Interviewer: The target is a cAMP-binding protein from Bacteroidota, possibly just one domain of it.

Target: MTEKDKLFLFFSNEFPFNKEGLEEFINSFTSKHYSKGHILLKNGKTENELRFLDEGVVREFYSNESKEKNINFYLDSEFITDFYSFVSENPTNKYQECITDIKLRVISKKGFQEFLSKYMCGKLFVDEIFQRIIDRKEKELMRHFMNTAEENYNELIQSKPNWLQQIPQYHIASYLGITPETLSRIRKRIS

Starting minibinder: MPTPEERERRAELVDLFYEIEDAIGEGNIERARELEEAFERRSTDEDYFLLEALMQPLARQLRRS

Here is the predicted structure of the unmutated complex.
Amino acid sequence: MTEKDKLFLFFSNEFPFNKEGLEEFINSFTSKHYSKGHILLKNGKTENELRFLDEGVVREFYSNESKEKNINFYLDSEFITDFYSFVSENPTNKYQECITDIKLRVISKKGFQEFLSKYMCGKLFVDEIFQRIIDRKEKELMRHFMNTAEENYNELIQSKPNWLQQIPQYHIASYLGITPETLSRIRKRIS
Amino acid sequence: MPTPEERERRAELVDLFYEIEDAIGEGNIERARELEEAFERRSTDEDYFLLEALMQPLARQLRRS
């Protein structure tokens, strides 16, 4: 049954495919496996594929010559595509690195557009769906920028407890903009 | 921990970011460029590092206009 597949569910909920078309579409994705440490997306490259994470953990970070900072994590059963770069065709300013071995399903932007043409899904319709994802991530980053580390940690407890369970503490500390020792103190005080 | 002055500057930068987005959405590119310049004047290197993931896309939109 494909009905438990979150990739299937995303497209069935958002796009007007019939069941047979949706199954054909999902089956057109290519399975890929990458080892821990592999860089999936690099500053200056344009995102040209939909990438759905089936297993493992990916960190997303910004880096310049002197600093890096984790700005997001992706865990099982979600898209890791840089949707801003995908929609706009602008180069990304972000990196994505596998922090475990991972399994992905991917389809090229061209293959996705070709499939959509069969179902009369215009670019404007598709872009509106992806723009909601872009807008949500933008708001999350702005809130993260404005909050203290403790406020951001409290949000993780409420909204992302799986991050706290699955991601190494030093990566969480980078996300919060604090040292691992400071994170340990915050965890003890709050728990 | 940000100081009160740092929190106020960050709040101003967030407000400017959204004003830039609004100006671009309204087609008011001249205002968007004025706001982007104000953003740069108000930000430190640290602020810019933290917000660059958001600002780079806006700067590209302004260059296209």

Where is the site?

Designer: It spans a helical face of the target carrying E138, L141, M142 and F145, strands bearing Y62, K67 and K69, and a loop containing N93. The binder meets it with helices 1 and 3. All structures and binding effects here are computational predictions, with no experimental measurements behind them.

Interviewer: Take the binder swaps A11I+E52D. A11 rests on target M146, while E52 hydrogen-bonds to target Y62 and, through backbone, N93.

Designer: This candidate scores below the start, which remains the baseline. No reliable pose emerges, so the cause is unclear, though aspartate may be too short to reach Y62.

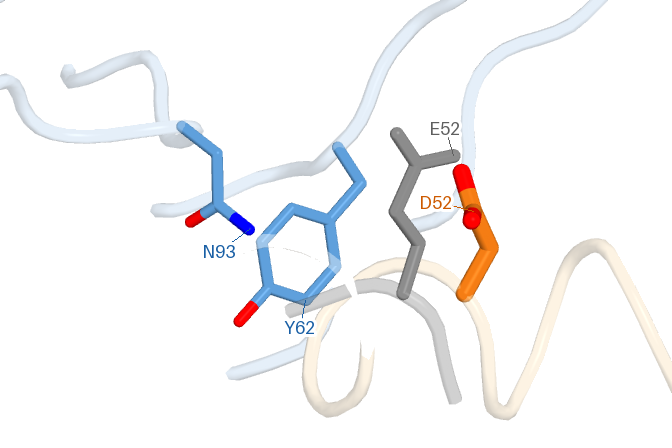
E52D near target Y62 and N93, with the old side chain gray, the new one orange and target residues blue. Dashes in these pictures mark polar contacts in a single prediction; only those that persist from model to model count as bonds in the text.

Interviewer: What about D47T+P57I? D47 grazes target F145, and P57 lies against target Y84.

Designer: The pair is predicted to weaken binding sharply. Its placement is too uncertain to reveal why.

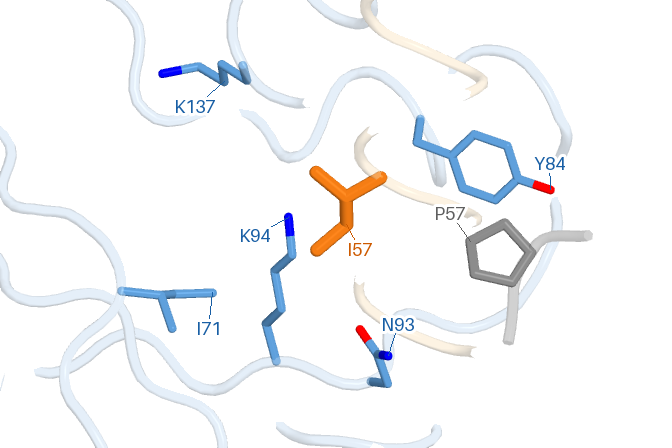
P57I overlaid on the earlier pose, near target Y84, N93 and K137.

Interviewer: In R10I+L51I, both original residues touch target F145, and R10 also hydrogen-bonds to its backbone.

Designer: That is expected to hurt. Again there is no dependable pose, but isoleucine's side chain cannot supply arginine's hydrogen bond.

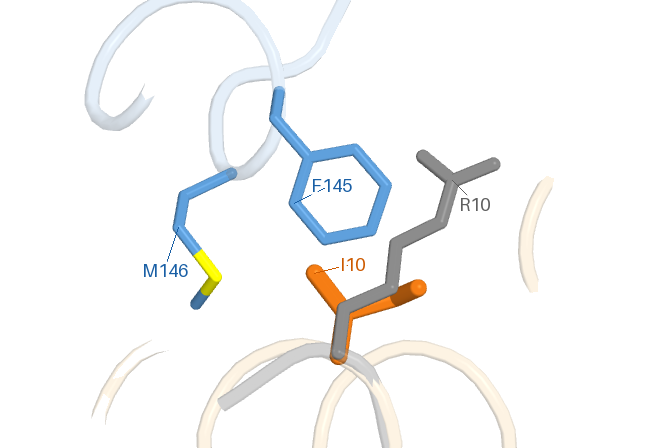
R10I overlaid on the earlier pose, beside target F145 and M146.

Interviewer: And E21K+A53G? E21 sits near target E138, and A53 has a backbone hydrogen bond with target N93.

Designer: These are predicted to boost binding, and both enter the baseline. K21 forms a salt bridge with E138, while G53 only brushes target Y62 and N93. Turning repulsion into attraction probably outweighs the lost hydrogen bonds, including those from binder E52 and Q56, though neither swap appears alone.

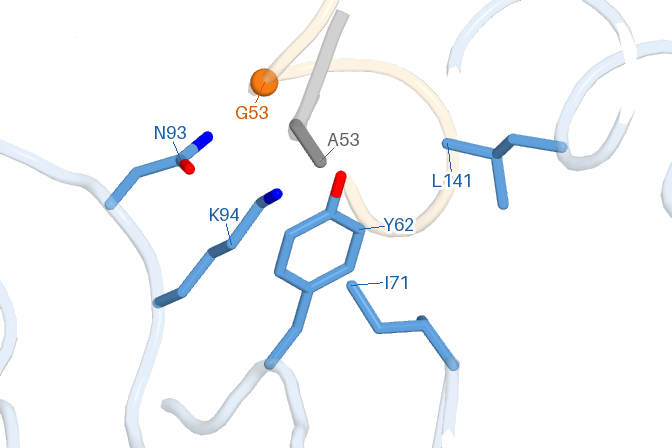
A53G among target Y62, N93, K94 and L141.

Interviewer: K21N+R60K changes that bridging lysine and an arginine resting on target N90.

Designer: It scores far below the baseline. N21 has no lasting contact, and K60 just skims target P91. Losing the charge pair is a plausible cause.

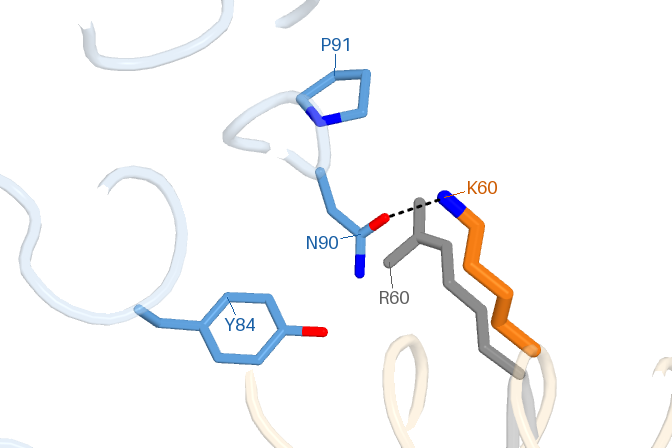
R60K near target Y84, N90 and P91.

Interviewer: What does G53V do alone, where glycine hardly meets the target?

Designer: It is predicted to strengthen binding and is kept. Valine nestles against target Y62 and K94, apparently filling spare room, and the backbone bond to N93 returns. Binder E52 also regains Y62, although E46 loses its salt bridge to target K67.

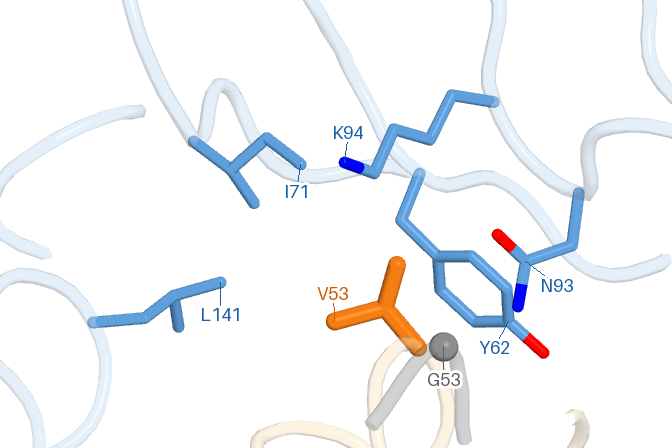
G53V beside target Y62, N93 and K94.

Interviewer: V53G+L54Y removes that valine and replaces a leucine touching target E138, L141 and M142.

Designer: The candidate scores above the baseline and takes its place. G53 again makes little contact, Y54 keeps leucine's partners, and binder Y18 gains a hydrogen bond to E138. Only L54Y separates this from the earlier glycine baseline, so tyrosine earns the credit. Its broad ring may cover the patch better.

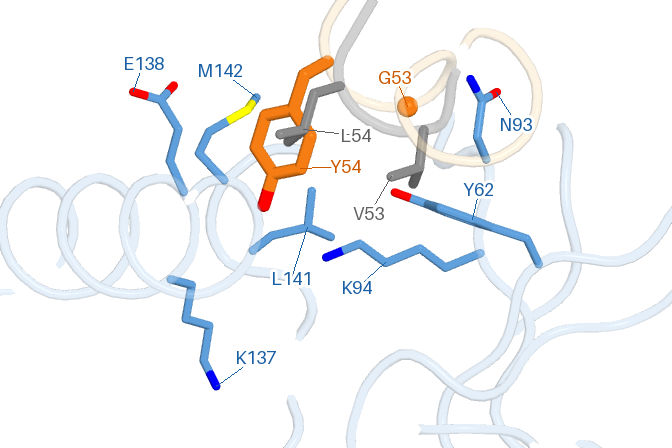
L54Y and V53G with target Y62, E138, L141 and M142.

Interviewer: Y18A+Y54K replaces both those tyrosines, each touching target E138 and M142.

Designer: Predicted binding diminishes greatly. A18 makes no stable contact, while K54 reaches the same residues as before. Removing two rings likely costs nonpolar surface, along with Y18's hydrogen bond.

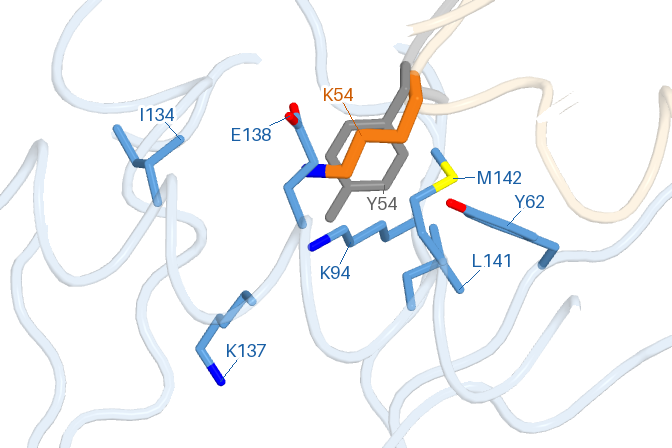
Y54K facing target E138, L141 and M142.

Interviewer: Consider F17Y+E46K. F17 lies on target E138 and M142, and E46 is again paired with target K67.

Designer: This is expected to hurt badly. Y17 adds a hydrogen bond to E138, but K46 scarcely touches K67. Putting like charges together may be responsible, or the added hydroxyl may fit poorly.

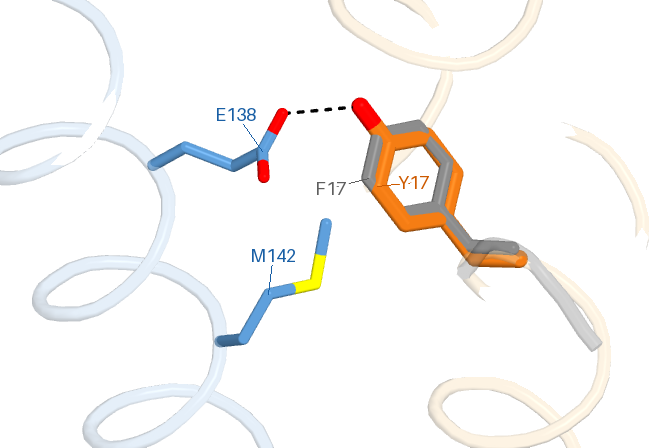
F17Y beside target E138 and M142.

Interviewer: How about F49Y+Y54H? F49 spreads across the target strands around Y62 and K67, and Y54 covers the L141 patch.

Designer: It scores well below the baseline. Y49 hydrogen-bonds to the backbone of Y62 and K67, and H54 keeps its neighbors, but binder Y18 loses its bond to E138. Histidine may be too small and polar here.

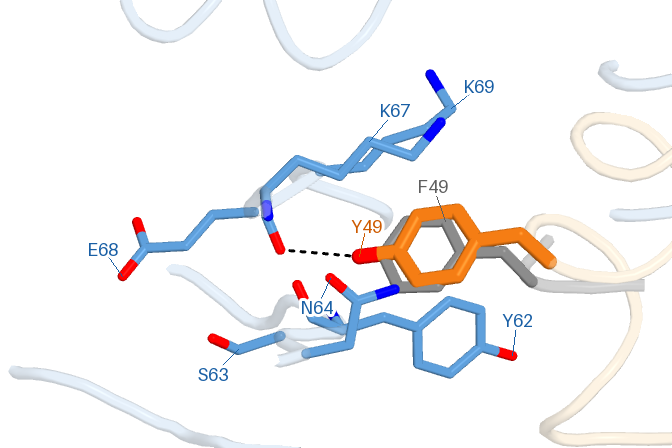
F49Y against target Y62, N64, K67 and K69.

Interviewer: In D47E+E52Y, D47 now leans on target F145, and E52 only grazes target N93.

Designer: Binding is predicted to weaken considerably. E47 still meets F145, and Y52 contacts target Y62 and N93. These contacts don't explain the drop.

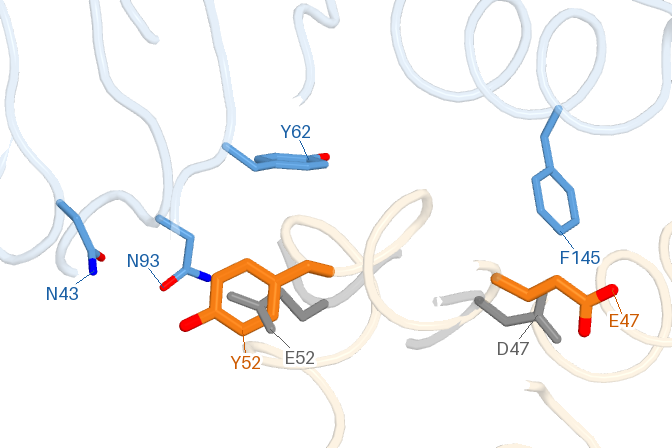
E52Y and D47E with target Y62, N93 and F145.

Interviewer: K21I+Y54S alters two binder residues that meet target E138, one by charge and one by packing.

Designer: The predictions have it diminishing binding. I21 makes no sustained contact, and S54 hydrogen-bonds to E138 but leaves target L141 and M142. Binder Y18's bond goes too. One new polar contact seemingly cannot repay those losses.

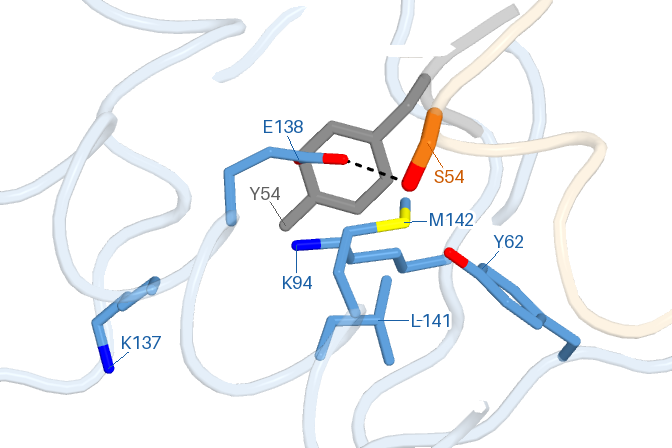
Y54S near target E138, L141 and M142.

Interviewer: And L51I+Y54Q? L51 touches target M142 and F145, close to the patch under Y54.

Designer: This candidate scores below the baseline. I51 keeps both partners, while Q54 retains target L141 and M142 but loses E138. A flexible amide may be a poor substitute for the ring, though isoleucine's branching could also matter.

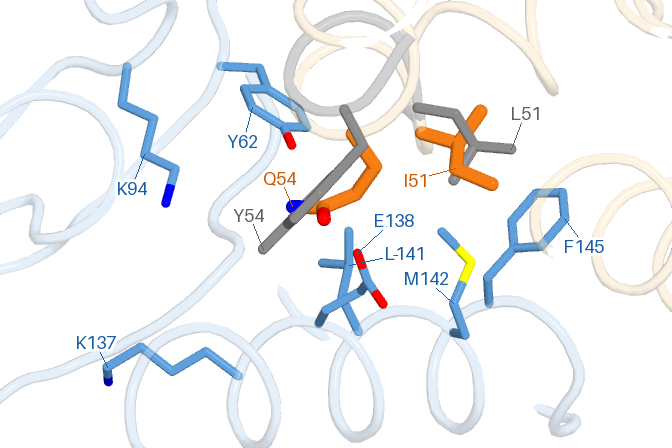
Y54Q and L51I with target E138, L141, M142 and F145.

Interviewer: F17L+L50H changes the ring on target E138 and M142, and a leucine contacting target K69 and F145.

Designer: A large loss of binding is predicted. H50 keeps its partners, but L17 reaches only M142. Binder Y18 loses its E138 bond and Y54 leaves target L141, suggesting that F17 supports its neighbors.

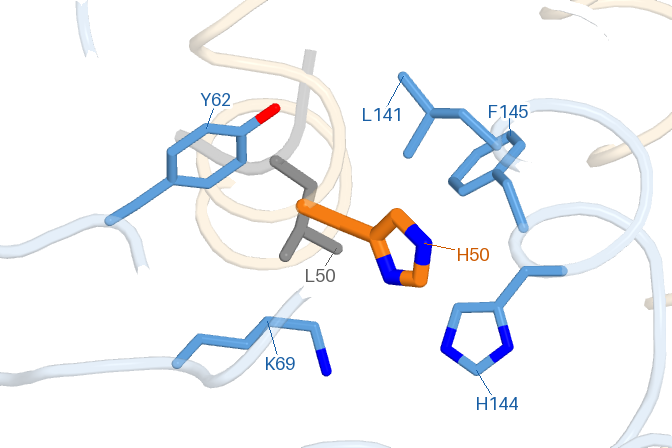
L50H among target K69, L141 and F145.

Interviewer: What of R7M+V14I? R7 forms a salt bridge with target E151, and V14 sits against target M142, F145 and M146.

Designer: Together they are expected to hurt substantially. M7 trades the bridge for packing around target M146, I14 keeps valine's partners, and binder Y18 loses its hydrogen bond. The missing charge or extra bulk could be responsible.

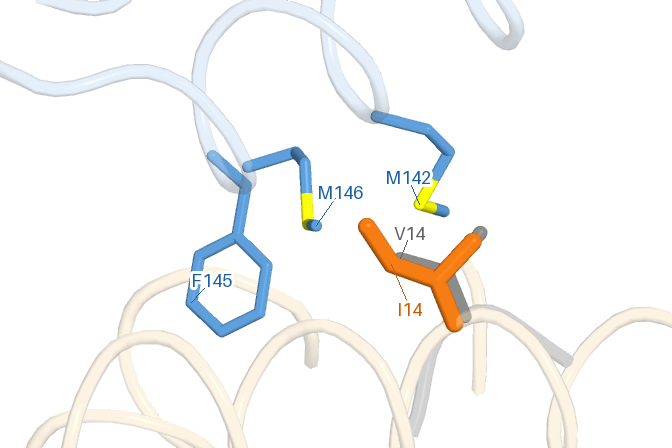
V14I against target M142, F145 and M146.

Interviewer: With L13M+E46N, the old residues touch target F145 and pair with target K67, respectively.

Designer: That scores much lower than the baseline. M13 stays on F145, and N46 hydrogen-bonds to K67. A neutral amide may hold lysine less well than an acid does.

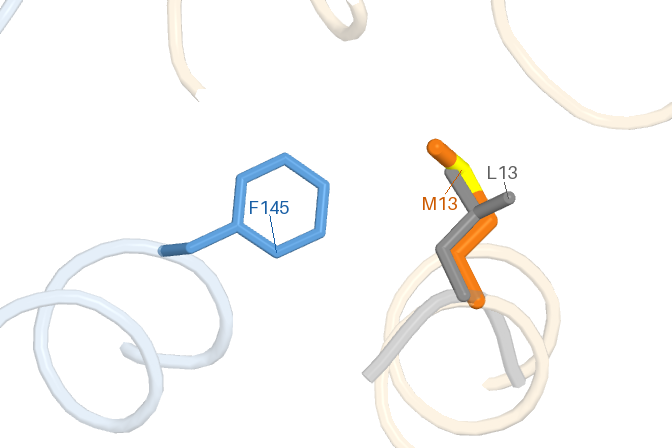
L13M beside target F145.

Interviewer: F17A by itself removes the ring from target E138 and M142. What follows?

Designer: It is predicted to diminish binding severely. Alanine hardly reaches M142, and again binder Y18 loses its E138 bond while Y54 leaves target L141. This single swap strengthens the inference that F17 both covers the target and organizes nearby contacts.

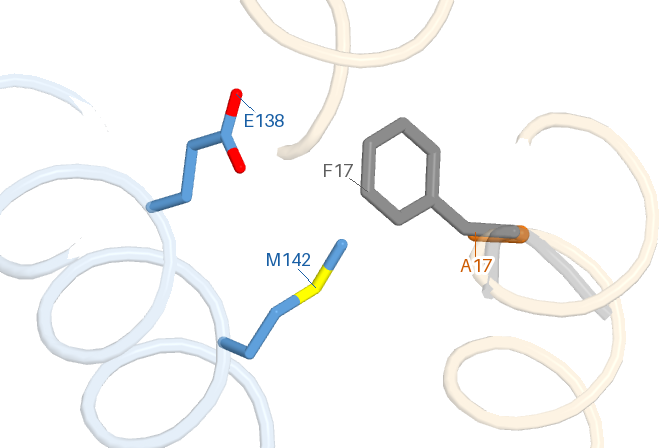
F17A near target E138 and M142.

Interviewer: And E52Q+Q56N, where both residues only brush target N93?

Designer: The pair is expected to help, and becomes the baseline. Both new amides pack against N93, Q52 also meets target Y62, and binder G53 gains a backbone hydrogen bond to Y62. Modest, neutral side chains may suit this polar edge. Packing alone can't explain it, since Y52 reached the same partners.

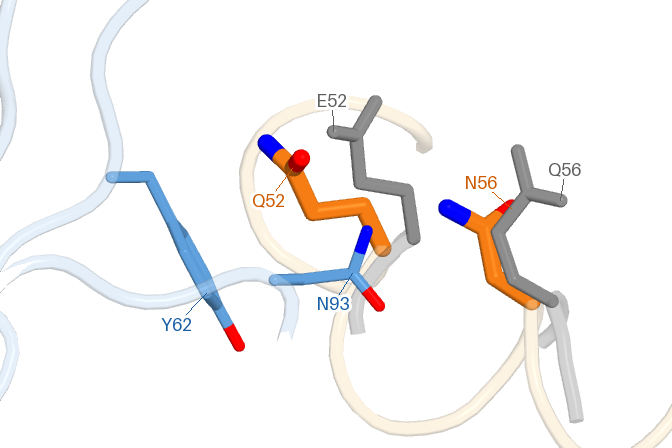
E52Q and Q56N beside target Y62 and N93.

Interviewer: Which design comes out best overall?

Designer: That one, carrying E21K+E52Q+A53G+L54Y+Q56N. It scores far above the start, with a confidently predicted interface.

Final binder: MPTPEERERRAELVDLFYEIKDAIGEGNIERARELEEAFERRSTDEDYFLLQGYMNPLARQLRRS

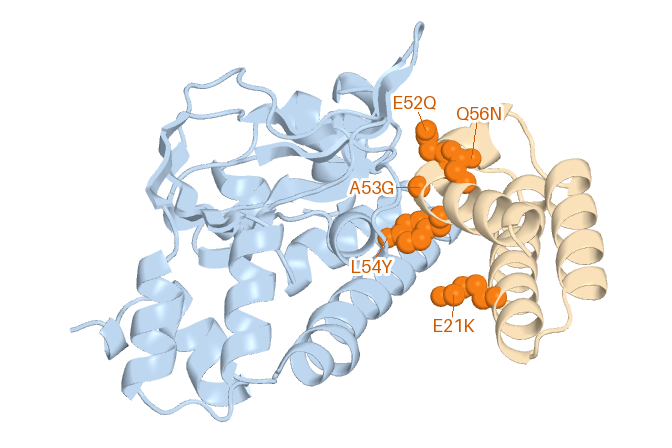
The final complex, with the target pale blue, the binder pale orange and side chains that differ from the start as orange spheres.

Interviewer: What does this target want from a binder?

Designer: The predictions favor nonpolar cover over target L141, M142 and F145, supplied by binder L13, V14, L50 and L51 and the rings of F17, Y18 and Y54. Binder F49 covers the strands, and P57 meets target Y84. Around that core, they favor complementary charges: binder K21 with target E138, E46 with target K67, and R7 with target E151. Binder R10 bonds to F145's backbone, and amides at 52 and 56 suit the N93 edge. The best design has glycine at 53, though valine scores above it alongside L54.

The predictions argue against shrinking F17, putting smaller or more polar residues at 54, and breaking those charge pairs. Extra hydrogen bonds do not ensure better predicted binding. Since most swaps come in pairs, the clearest single-position evidence is at binder positions 17, 53 and 54.